# Designing an antibody Fv against a fungal DRBM domain

The site on this target, a DRBM domain-containing protein from Agaricales, poses a problem of mixed chemistry. Its helices and strands carry both acidic and basic side chains, with a few hydrophobic ones among them, so a binder must make up for the water it displaces from a largely polar surface.

Target sequence: MSTNQHFRMQLNNRCQYLGKSHKFEDSTTGPQHQPTWTSIAYVNGIEYGQGSGPSRDVAKERAAQQALNALG

Starting Fv: VH: EVQLLESGGGVVQPGGSLRLSCAASGFNFDLYEMNWVRQAPGRGLEWVSAIDGDGETAYYADSVKGRFTISRDNSKNTLYLQMNSLRAEDTAVYYCAKALTTRVPIGATGGLAYWGQGTLVTVSS VL: DIVMTQSPLSLPVTPGEPASISCRSSQSVLNSRGRNKLDWYLQKPGQSPQLLIYLASNRASGVPDRFSGSGSGTDFTLKISRVEAEDVGVYYCMQYLQYPYTFGQGTRLEIK

This is the structural model for those sequences.
Amino acid sequence: MSTNQHFRMQLNNRCQYLGKSHKFEDSTTGPQHQPTWTSIAYVNGIEYGQGSGPSRDVAKERAAQQALNALG
Amino acid sequence: EVQLLESGGGVVQPGGSLRLSCAASGFNFDLYEMNWVRQAPGRGLEWVSAIDGDGETAYYADSVKGRFTISRDNSKNTLYLQMNSLRAEDTAVYYCAKALTTRVPIGATGGLAYWGQGTLVTVSS
Amino acid sequence: DIVMTQSPLSLPVTPGEPASISCRSSQSVLNSRGRNKLDWYLQKPGQSPQLLIYLASNRASGVPDRFSGSGSGTDFTLKISRVEAEDVGVYYCMQYLQYPYTFGQGTRLEIK
Repeated sequence: MSTNQHFRMQLNNRCQYLGKSHKFEDSTTGPQHQPTWTSIAYVNGIEYGQGSGPSRDVAKERAAQQALNALG
Repeated sequence: EVQLLESGGGVVQPGGSLRLSCAASGFNFDLYEMNWVRQAPGRGLEWVSAIDGDGETAYYADSVKGRFTISRDNSKNTLYLQMNSLRAEDTAVYYCAKALTTRVPIGATGGLAYWGQGTLVTVSS
Repeated sequence: DIVMTQSPLSLPVTPGEPASISCRSSQSVLNSRGRNKLDWYLQKPGQSPQLLIYLASNRASGVPDRFSGSGSGTDFTLKISRVEAEDVGVYYCMQYLQYPYTFGQGTRLEIK
């Protein structure tokens, strides 16, 4: 199983295990036809990760990976 | 013009099930978090559930976890709430609500900008 | 869970006079990017809720400038500079910093 995919699922599972709330907040900037997506991953309202990319999916995976690293 | 229309409400006995739908139009449905919020007769607002625009991540109030399932079909621009093991305290008007635009600086996403007219769920013997 | 507490719960007001509604959260709703994740909604009699103010201080589209929001962290205020008859209804604050999203109890604004 590749850990580079499904970081969002891993973060969800980790937060459930720890009894913590998580939330992604996504936004777009730049040209409407080629937006840059940015996602923040929060754990109990505190920023644990950020990611950017050409799609929401990429941005969220990068944010989740960073948040998992920060959680240990 | 953004439009949200809930349906599927009705009268059901305790322990029963209902599936609510929210038909969306006038915006790119898959870009936005969608929410269910309920209001018991004569009471205040209670958030029930949210689902990310891509449908990958869902969130629930503790009072409904394990009994309700939020989902979306982005090809049909429709939000769903499957409600199982219904209880009298689930009696409420159920609203679907659309988050504000994502075309903002990071961290500046707004709240629940558009609400449907609601659909009534009554759980009664 | 973040608990949201509104005061007053009932607010009778004379038309043309100002009104002020307080909302206090049990913990800060300020995110890491300096935004207060706090909305105000109005539910007029027989209607769905409508967004008035988002991110504590931004008026939603179509909302008259007599409505203003202020505050940061845990203490927030909605002000109506001159109450009109159409402003009657129940006002709710809501935090959306973290799930579950939570509403205040509501403030019923009525004309005296």

All structures here are computed, and the effect of each change is inferred from a prediction of the interface rather than measured. Each candidate is built on the baseline, the best design so far, and compared with it. Numbering is sequential along each chain and follows no antibody scheme.

## 1. Light-chain Y101R

In CDR-L3, light-chain Tyr101 lies against target Lys23 and hydrogen-bonds to it. Arginine here is predicted to be severely damaging. The complex cannot be modelled with confidence, but a positive charge beside the lysine is a plausible cause.

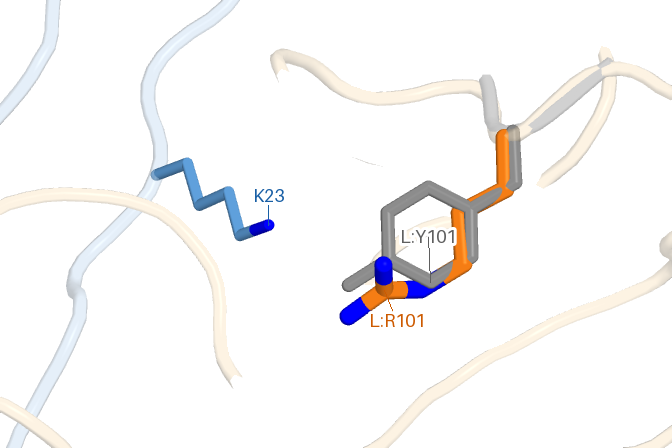
Light-chain Y101R overlaid on the baseline pose near target Lys23, with the old side chain gray, the new one orange and the target residue blue. Each close-up shows one of several predicted models, with close polar atoms joined by dashes; the text goes by what most predictions agree on, which may be fewer bonds.

## 2. Heavy-chain G53Y and L112D, light-chain Y99W

Heavy-chain Gly53 grazes target Arg56, and heavy-chain Leu112 has no steady contact. Light-chain Tyr99 rests on target Lys23, with a backbone hydrogen bond to Ser21. The combination is predicted to bind better and becomes the baseline.

The pose shifts. Heavy-chain Tyr53 lies against target Arg56 and Lys60 and hydrogen-bonds to Asp57, while heavy-chain Asp52 gains a salt bridge to target Arg8. Light-chain Trp99 keeps the old contacts and adds a bond to the backbone of target His22. Heavy-chain Asp112 stays clear of the target. Either new aromatic residue could explain the gain.

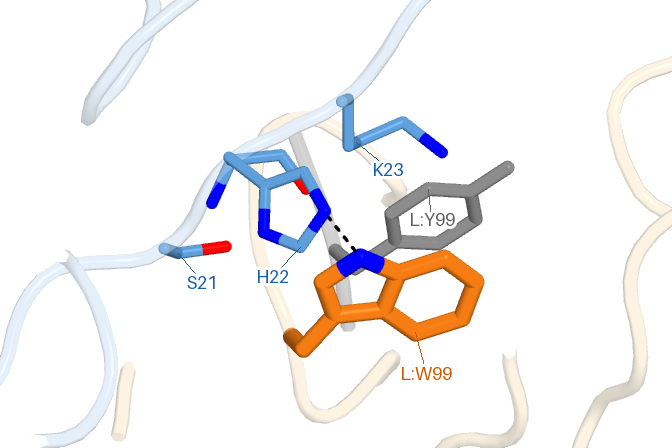
Light-chain Y99W with target Ser21, His22 and Lys23.

## 3. Heavy-chain R103Q

Heavy-chain Arg103, in CDR-H3, only brushes target Asp26 in this baseline. The calculation favors glutamine, which is carried forward. It hydrogen-bonds to the backbone of target Phe24 and sits against Glu25, and heavy-chain Pro105 now meets target Trp37. The shorter, neutral amide may fit this strand more readily.

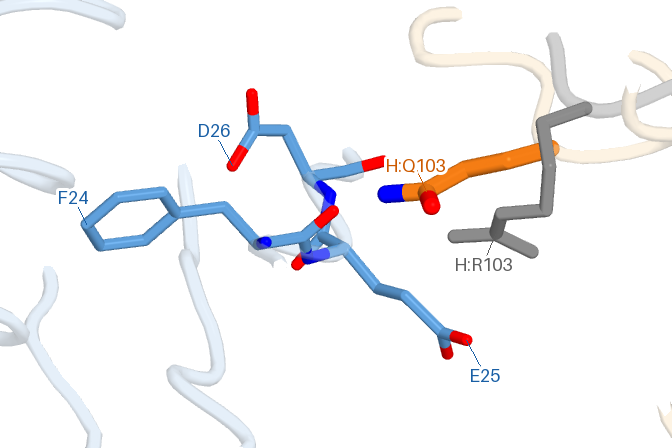
Heavy-chain R103Q with target Phe24, Glu25 and Asp26.

## 4. Heavy-chain Y53G and I106T, light-chain N31H

Heavy-chain Tyr53 engages target Arg56, Asp57 and Lys60, heavy-chain Ile106 grazes target Thr28, and light-chain Asn31 touches target Tyr42 and Gly45. This candidate is expected to be a much weaker binder.

The histidine keeps the asparagine's contacts and the threonine bonds to the backbone of target Thr28, but glycine loses hold of the helix. The missing tyrosine is the likeliest cause, though it is not isolated.

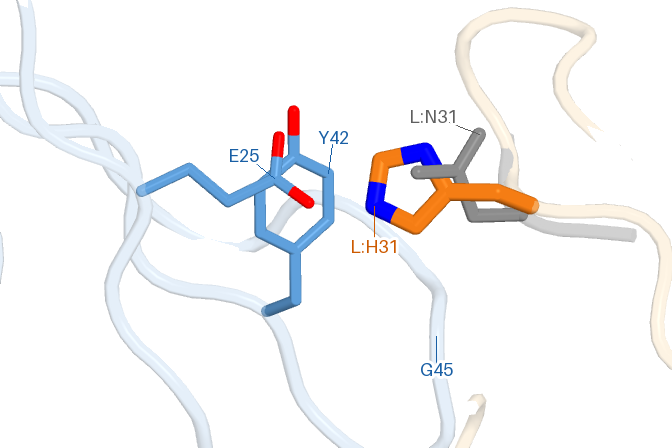
Light-chain N31H with target Glu25, Tyr42 and Gly45.

## 5. Heavy-chain Y59G, light-chain S32T

Heavy-chain Tyr59 lies against target His22 and hydrogen-bonds to it. Light-chain Ser32 touches target Ile46 and bonds to the backbone at Gly45 and Glu47. The pair is strongly disfavored by the calculation.

Glycine cannot reach target His22, and threonine loses the backbone bond to target Gly45. Either the lost ring or the added branch could be responsible.

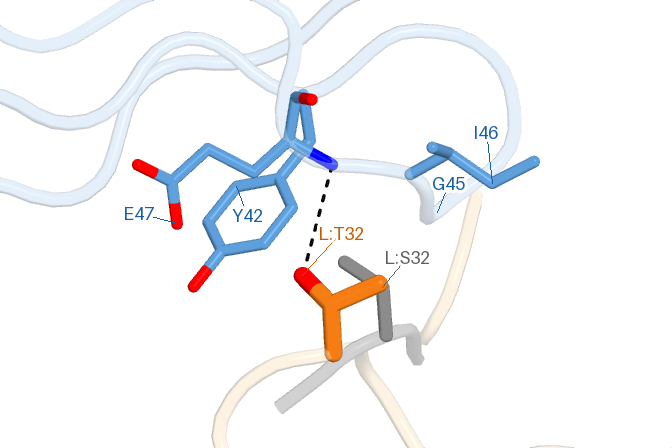
Light-chain S32T with target Tyr42, Gly45, Ile46 and Glu47.

## 6. Heavy-chain D30W, light-chain S32Y and L97Q

Heavy-chain Asp30 has no steady contact, light-chain Ser32 follows the target from Gly45 to Glu47, and light-chain Leu97 rests on target Gly45. Predicted binding is far worse, and no reliable pose emerges. Crowding by the new tyrosine is one possibility among the three changes.

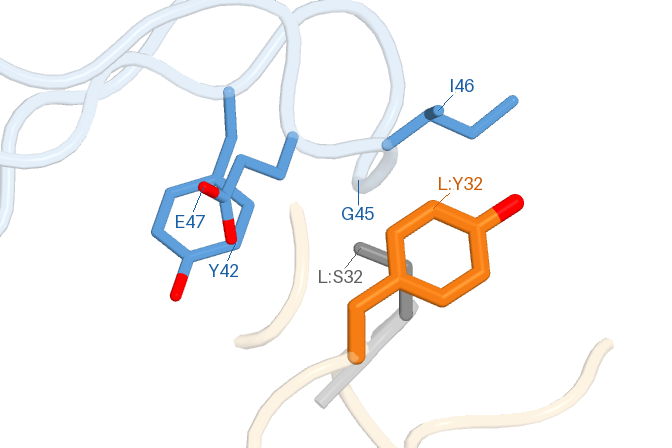
Light-chain S32Y with target Tyr42, Gly45, Ile46 and Glu47.

## 7. Heavy-chain D54N

Heavy-chain Asp54, in CDR-H2, forms a salt bridge with target Arg8 but also sits near the like charge of target Asp57. Neutralizing it is predicted to be highly damaging, and the Fv's placement becomes uncertain. Since asparagine is about the same size, attraction to the arginine probably outweighs any repulsion from the nearby acid.

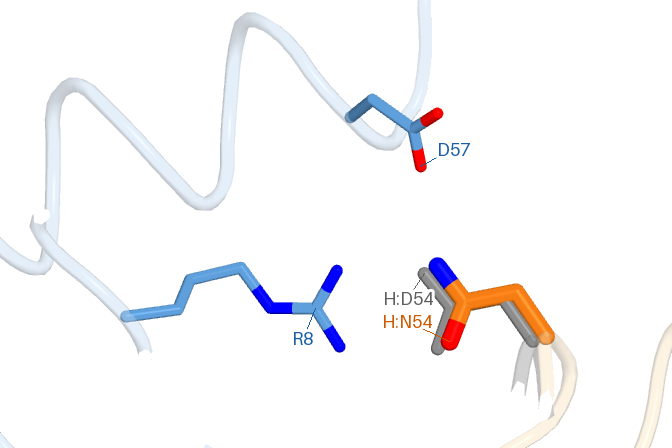
Heavy-chain D54N overlaid on the baseline pose, with target Arg8 and Asp57.

## 8. Heavy-chain D52E and Y59S, light-chain N31L

Heavy-chain Asp52 pairs with target Arg8 and Lys60, heavy-chain Tyr59 holds target His22, and light-chain Asn31 touches target Tyr42 and Gly45. The calculation heavily disfavors this candidate.

The leucine preserves the packing, but the glutamate pairs only with target Arg8 and the serine has no steady partner. Light-chain Trp99 also loses its contacts from target Ser21 to Lys23, which suggests a looser hold on that strand.

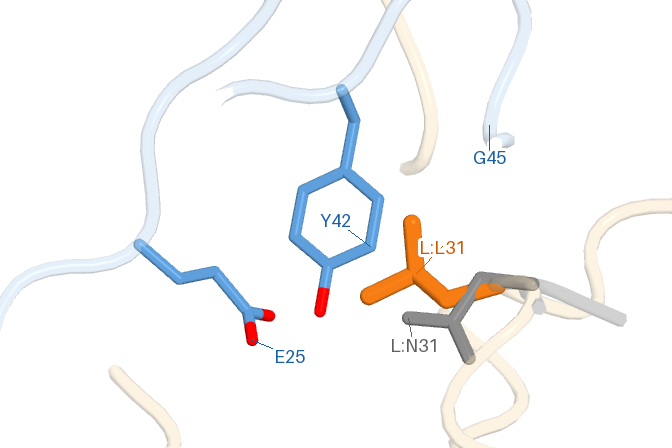
Light-chain N31L with target Glu25, Tyr42 and Gly45.

## 9. Heavy-chain Y53F and P105V, light-chain N31Y

Heavy-chain Tyr53 bonds to target Asp57 while lying on Arg56 and Lys60. Heavy-chain Pro105 meets target Trp37, and light-chain Asn31 meets target Tyr42 and Gly45. A much weaker binder is expected.

All three positions keep their packing partners, and the valine adds target Arg56. However, phenylalanine lacks the hydroxyl that bonds to target Asp57, and light-chain Ser32 slips off target Ile46. These losses may matter, as may the loss of proline's rigidity.

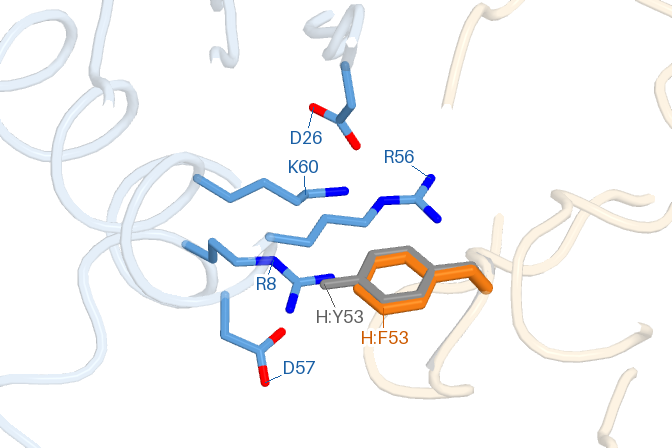
Heavy-chain Y53F with target Arg8, Arg56, Asp57 and Lys60.

## 10. Heavy-chain L31F, light-chain Y101V

The backbone of heavy-chain Leu31 hydrogen-bonds to target Arg56, and light-chain Tyr101 bonds to target Lys23. Together the changes are predicted to be very damaging.

In a shifted pose, the phenylalanine lies against target Lys23 and the valine makes no steady contact. As in candidate 1, losing the tyrosine's bond may contribute, though the bulkier phenylalanine could also be at fault.

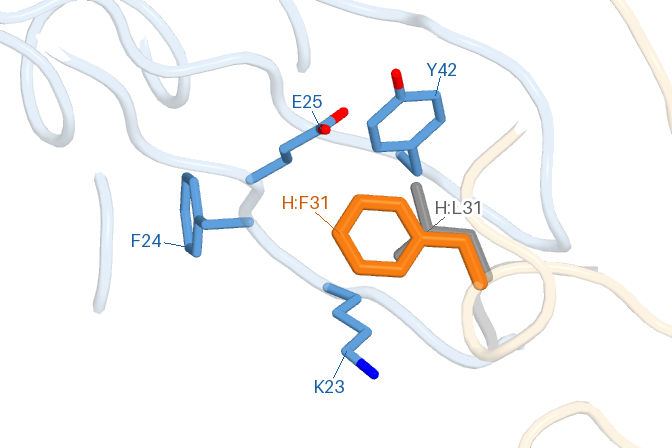
Heavy-chain L31F with target Lys23, Phe24, Glu25 and Tyr42, the old binder overlaid on the new pose.

## 11. Light-chain S32Y

This change from candidate 6 now comes alone, replacing the serine that follows target Gly45, Ile46 and Glu47. It is predicted to bind far worse, with no dependable pose. A residue so close to the target's backbone probably has no room for a ring, and this change could by itself account for candidate 6.

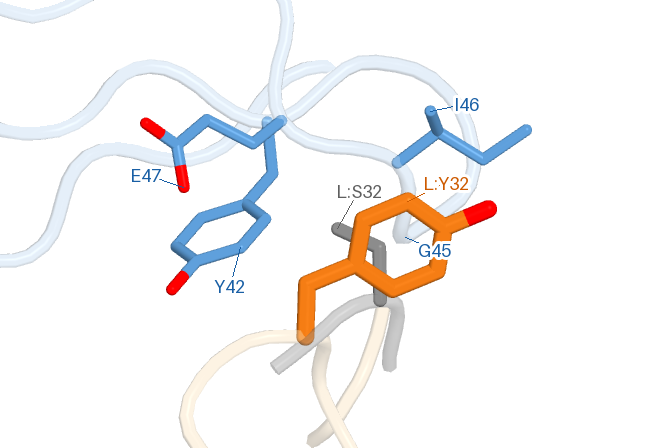
Light-chain S32Y beside target Tyr42, Gly45, Ile46 and Glu47.

## 12. Heavy-chain Y53L

Leucine replaces the CDR-H2 tyrosine that spans target Arg56, Asp57 and Lys60. The change is strongly disfavored by the calculation.

Leucine touches only target Arg56, and heavy-chain Asp52 and Glu56 both lose target Arg8. Hydrophobic bulk alone seems insufficient: the tyrosine's reach and hydroxyl may also position the rest of the loop.

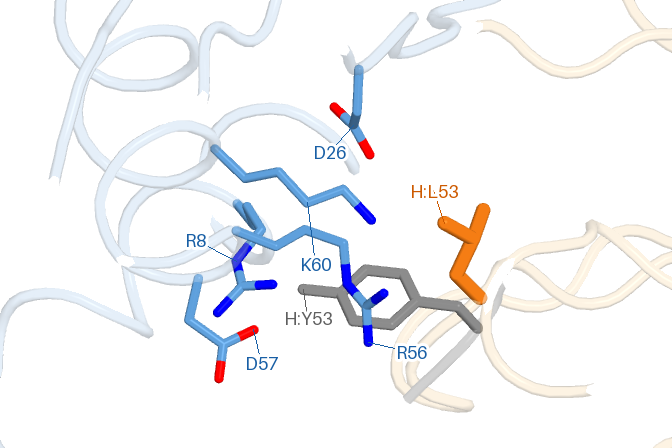
Heavy-chain Y53L with target Arg8, Arg56, Asp57 and Lys60.

## 13. Heavy-chain E33L and E56L

Heavy-chain Glu33 grazes target Lys23, and heavy-chain Glu56 lies against target Arg8. With both turned to leucine, the Fv is expected to be a far weaker binder. There is no trustworthy pose to inspect, but each change removes an acid near a basic residue, which probably erodes the charge match.

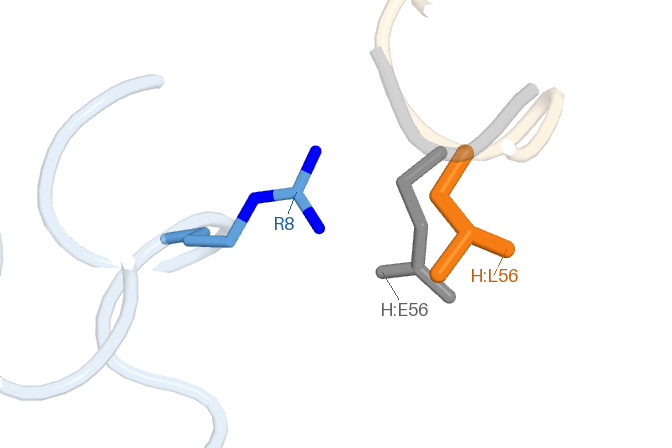
Heavy-chain E56L overlaid on the baseline pose, with target Arg8.

## 14. Heavy-chain Y53R, light-chain N31L

Heavy-chain Tyr53 contacts target Arg56, Asp57 and Lys60, while light-chain Asn31 contacts target Tyr42 and Gly45. The prediction is for much worse binding, and the pose is uncertain. The new arginine may be repelled by the target's basic side chains, though a cost from the leucine cannot be excluded.

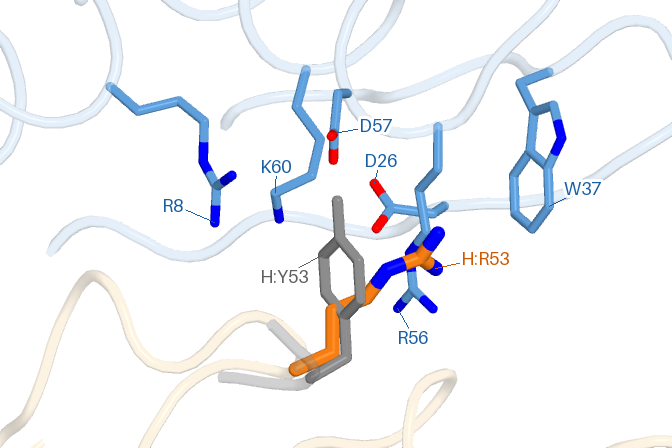
Heavy-chain Y53R overlaid on the baseline pose, with target Arg8, Arg56, Asp57 and Lys60.

## 15. Heavy-chain T57N and I106S, light-chain W99L

Heavy-chain Thr57 skims target Arg8, Asn12 and His22, and heavy-chain Ile106 skims target Thr28. Light-chain Trp99 engages target Ser21, His22 and Lys23. This candidate is predicted to bind worse.

The asparagine hydrogen-bonds to target Asn12 and the backbone of Arg8, but the serine has no steady contact and the leucine retains only the backbone bond to target Ser21. Losing the indole's contacts may outweigh the new bonds.

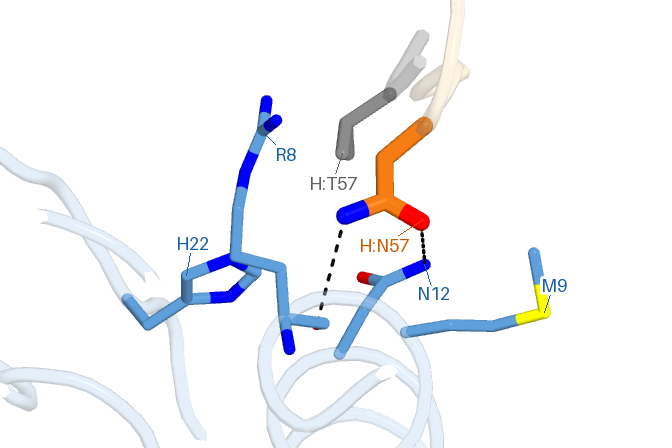
Heavy-chain T57N with target Arg8, Met9, Asn12 and His22.

## 16. Heavy-chain Y53G, Q103R and D112L

These changes restore the starting heavy chain. Its Tyr53 holds target Arg56, Asp57 and Lys60, its Gln103 meets target Phe24 and Glu25, and its Asp112 has no steady contact. The reversion is predicted to be severely damaging.

The pose shifts, glycine merely brushes target Arg56, arginine bonds to the backbone of target Gly30, and leucine stays out of contact. Light-chain Trp99 apparently cannot sustain the gains alone.

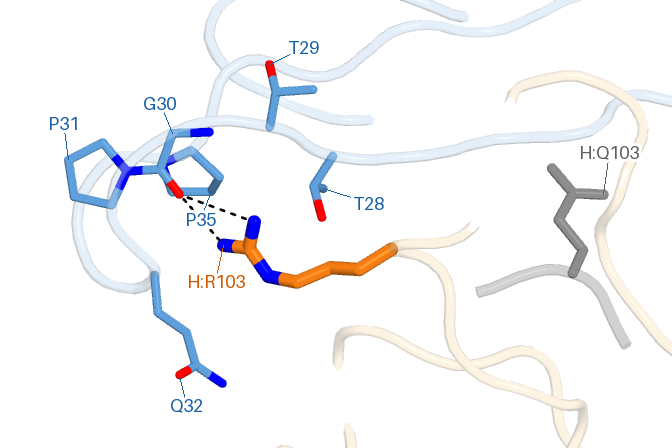
Heavy-chain Q103R with target Thr28, Gly30 and Gln32, the old binder overlaid on the new pose.

## 17. Heavy-chain T57V and T101D

Heavy-chain Thr57 lightly touches target Arg8, Asn12 and His22, and heavy-chain Thr101 just reaches target Lys23. The pair is predicted to be advantageous and becomes the baseline.

The valine nestles against target Arg8, Met9 and Asn12, and the aspartate forms a salt bridge with target Lys23. Heavy-chain Glu56 gains a salt bridge to target Arg8, although heavy-chain Asp52 loses its bridge to target Lys60. Closer nonpolar packing and the new charge pairs may both help, but neither change is tested alone.

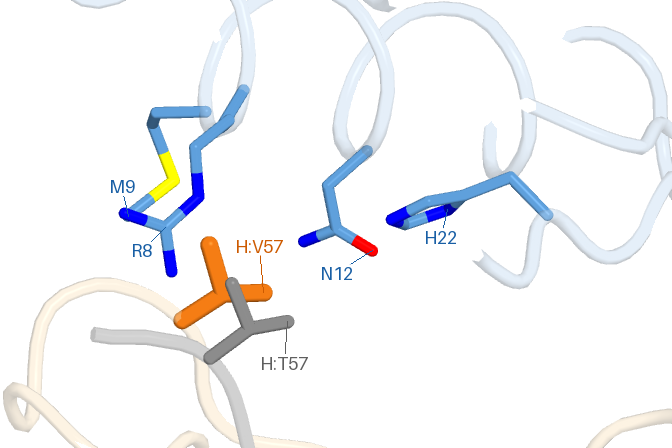
Heavy-chain T57V with target Arg8, Met9, Asn12 and His22.

## 18. Heavy-chain Y53G and V57T

Heavy-chain Tyr53 now touches target Arg8 as well as Arg56, Asp57 and Lys60, and heavy-chain Val57 covers target Arg8, Met9 and Asn12. The calculation strongly disfavors reverting them.

Glycine only grazes target Arg56, and threonine only target His22. Heavy-chain Asp52 and Glu56 lose their salt bridges to target Arg8. Some starting contacts return, but they appear not to compensate for the loosened CDR-H2.

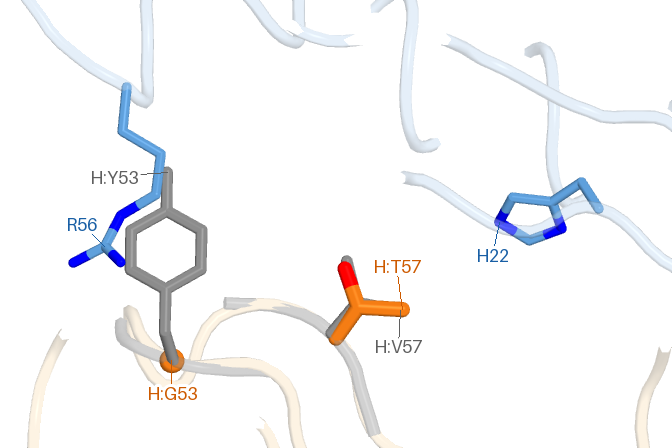
Heavy-chain Y53G and V57T with target His22 and Arg56, the old binder overlaid on the new pose.

## The best design

Candidate 17 is the best overall. It has a confidently modelled interface and is predicted to bind far better than the start. It carries heavy-chain G53Y, T57V, T101D, R103Q and L112D, with light-chain Y99W.

Final Fv: VH: EVQLLESGGGVVQPGGSLRLSCAASGFNFDLYEMNWVRQAPGRGLEWVSAIDYDGEVAYYADSVKGRFTISRDNSKNTLYLQMNSLRAEDTAVYYCAKALDTQVPIGATGGDAYWGQGTLVTVSS VL: DIVMTQSPLSLPVTPGEPASISCRSSQSVLNSRGRNKLDWYLQKPGQSPQLLIYLASNRASGVPDRFSGSGSGTDFTLKISRVEAEDVGVYYCMQYLQWPYTFGQGTRLEIK

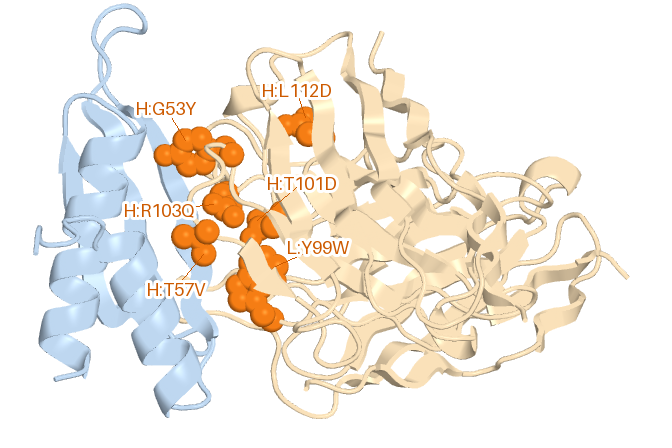
The final complex, with the target pale blue, the binder pale orange and the side chains that differ from the start as orange spheres.

## What this target wants from a binder

Against the target's helices, the predictions favor an acidic CDR-H2 built around heavy-chain Tyr53, whose ring lies on basic side chains while its hydroxyl bonds to target Asp57. Heavy-chain Asp52, Asp54 and Glu56 surround target Arg8, with the small, nonpolar heavy-chain Val57 alongside.

On the strands, they favor enclosing target Lys23 with acids (heavy-chain Glu33 and Asp101) and aromatics (light-chain Trp99 and Tyr101), while heavy-chain Tyr59 holds target His22. Light-chain Arg33, Arg35 and Lys37 supply positive charge for target Glu47 and Glu25, and the small light-chain Ser32 fits against the target's backbone. Glutamine is preferred to arginine at heavy-chain position 103, although its contacts do not persist in the final model.

As single changes, the predictions disfavor neutralizing heavy-chain Asp54, leucine at heavy-chain position 53, tyrosine at light-chain position 32 and arginine at light-chain position 101. Combined changes also argue, less directly, against shrinking heavy-chain Tyr59 or light-chain Trp99, and against replacing the acids near target Arg8 and Lys23 with hydrophobic residues.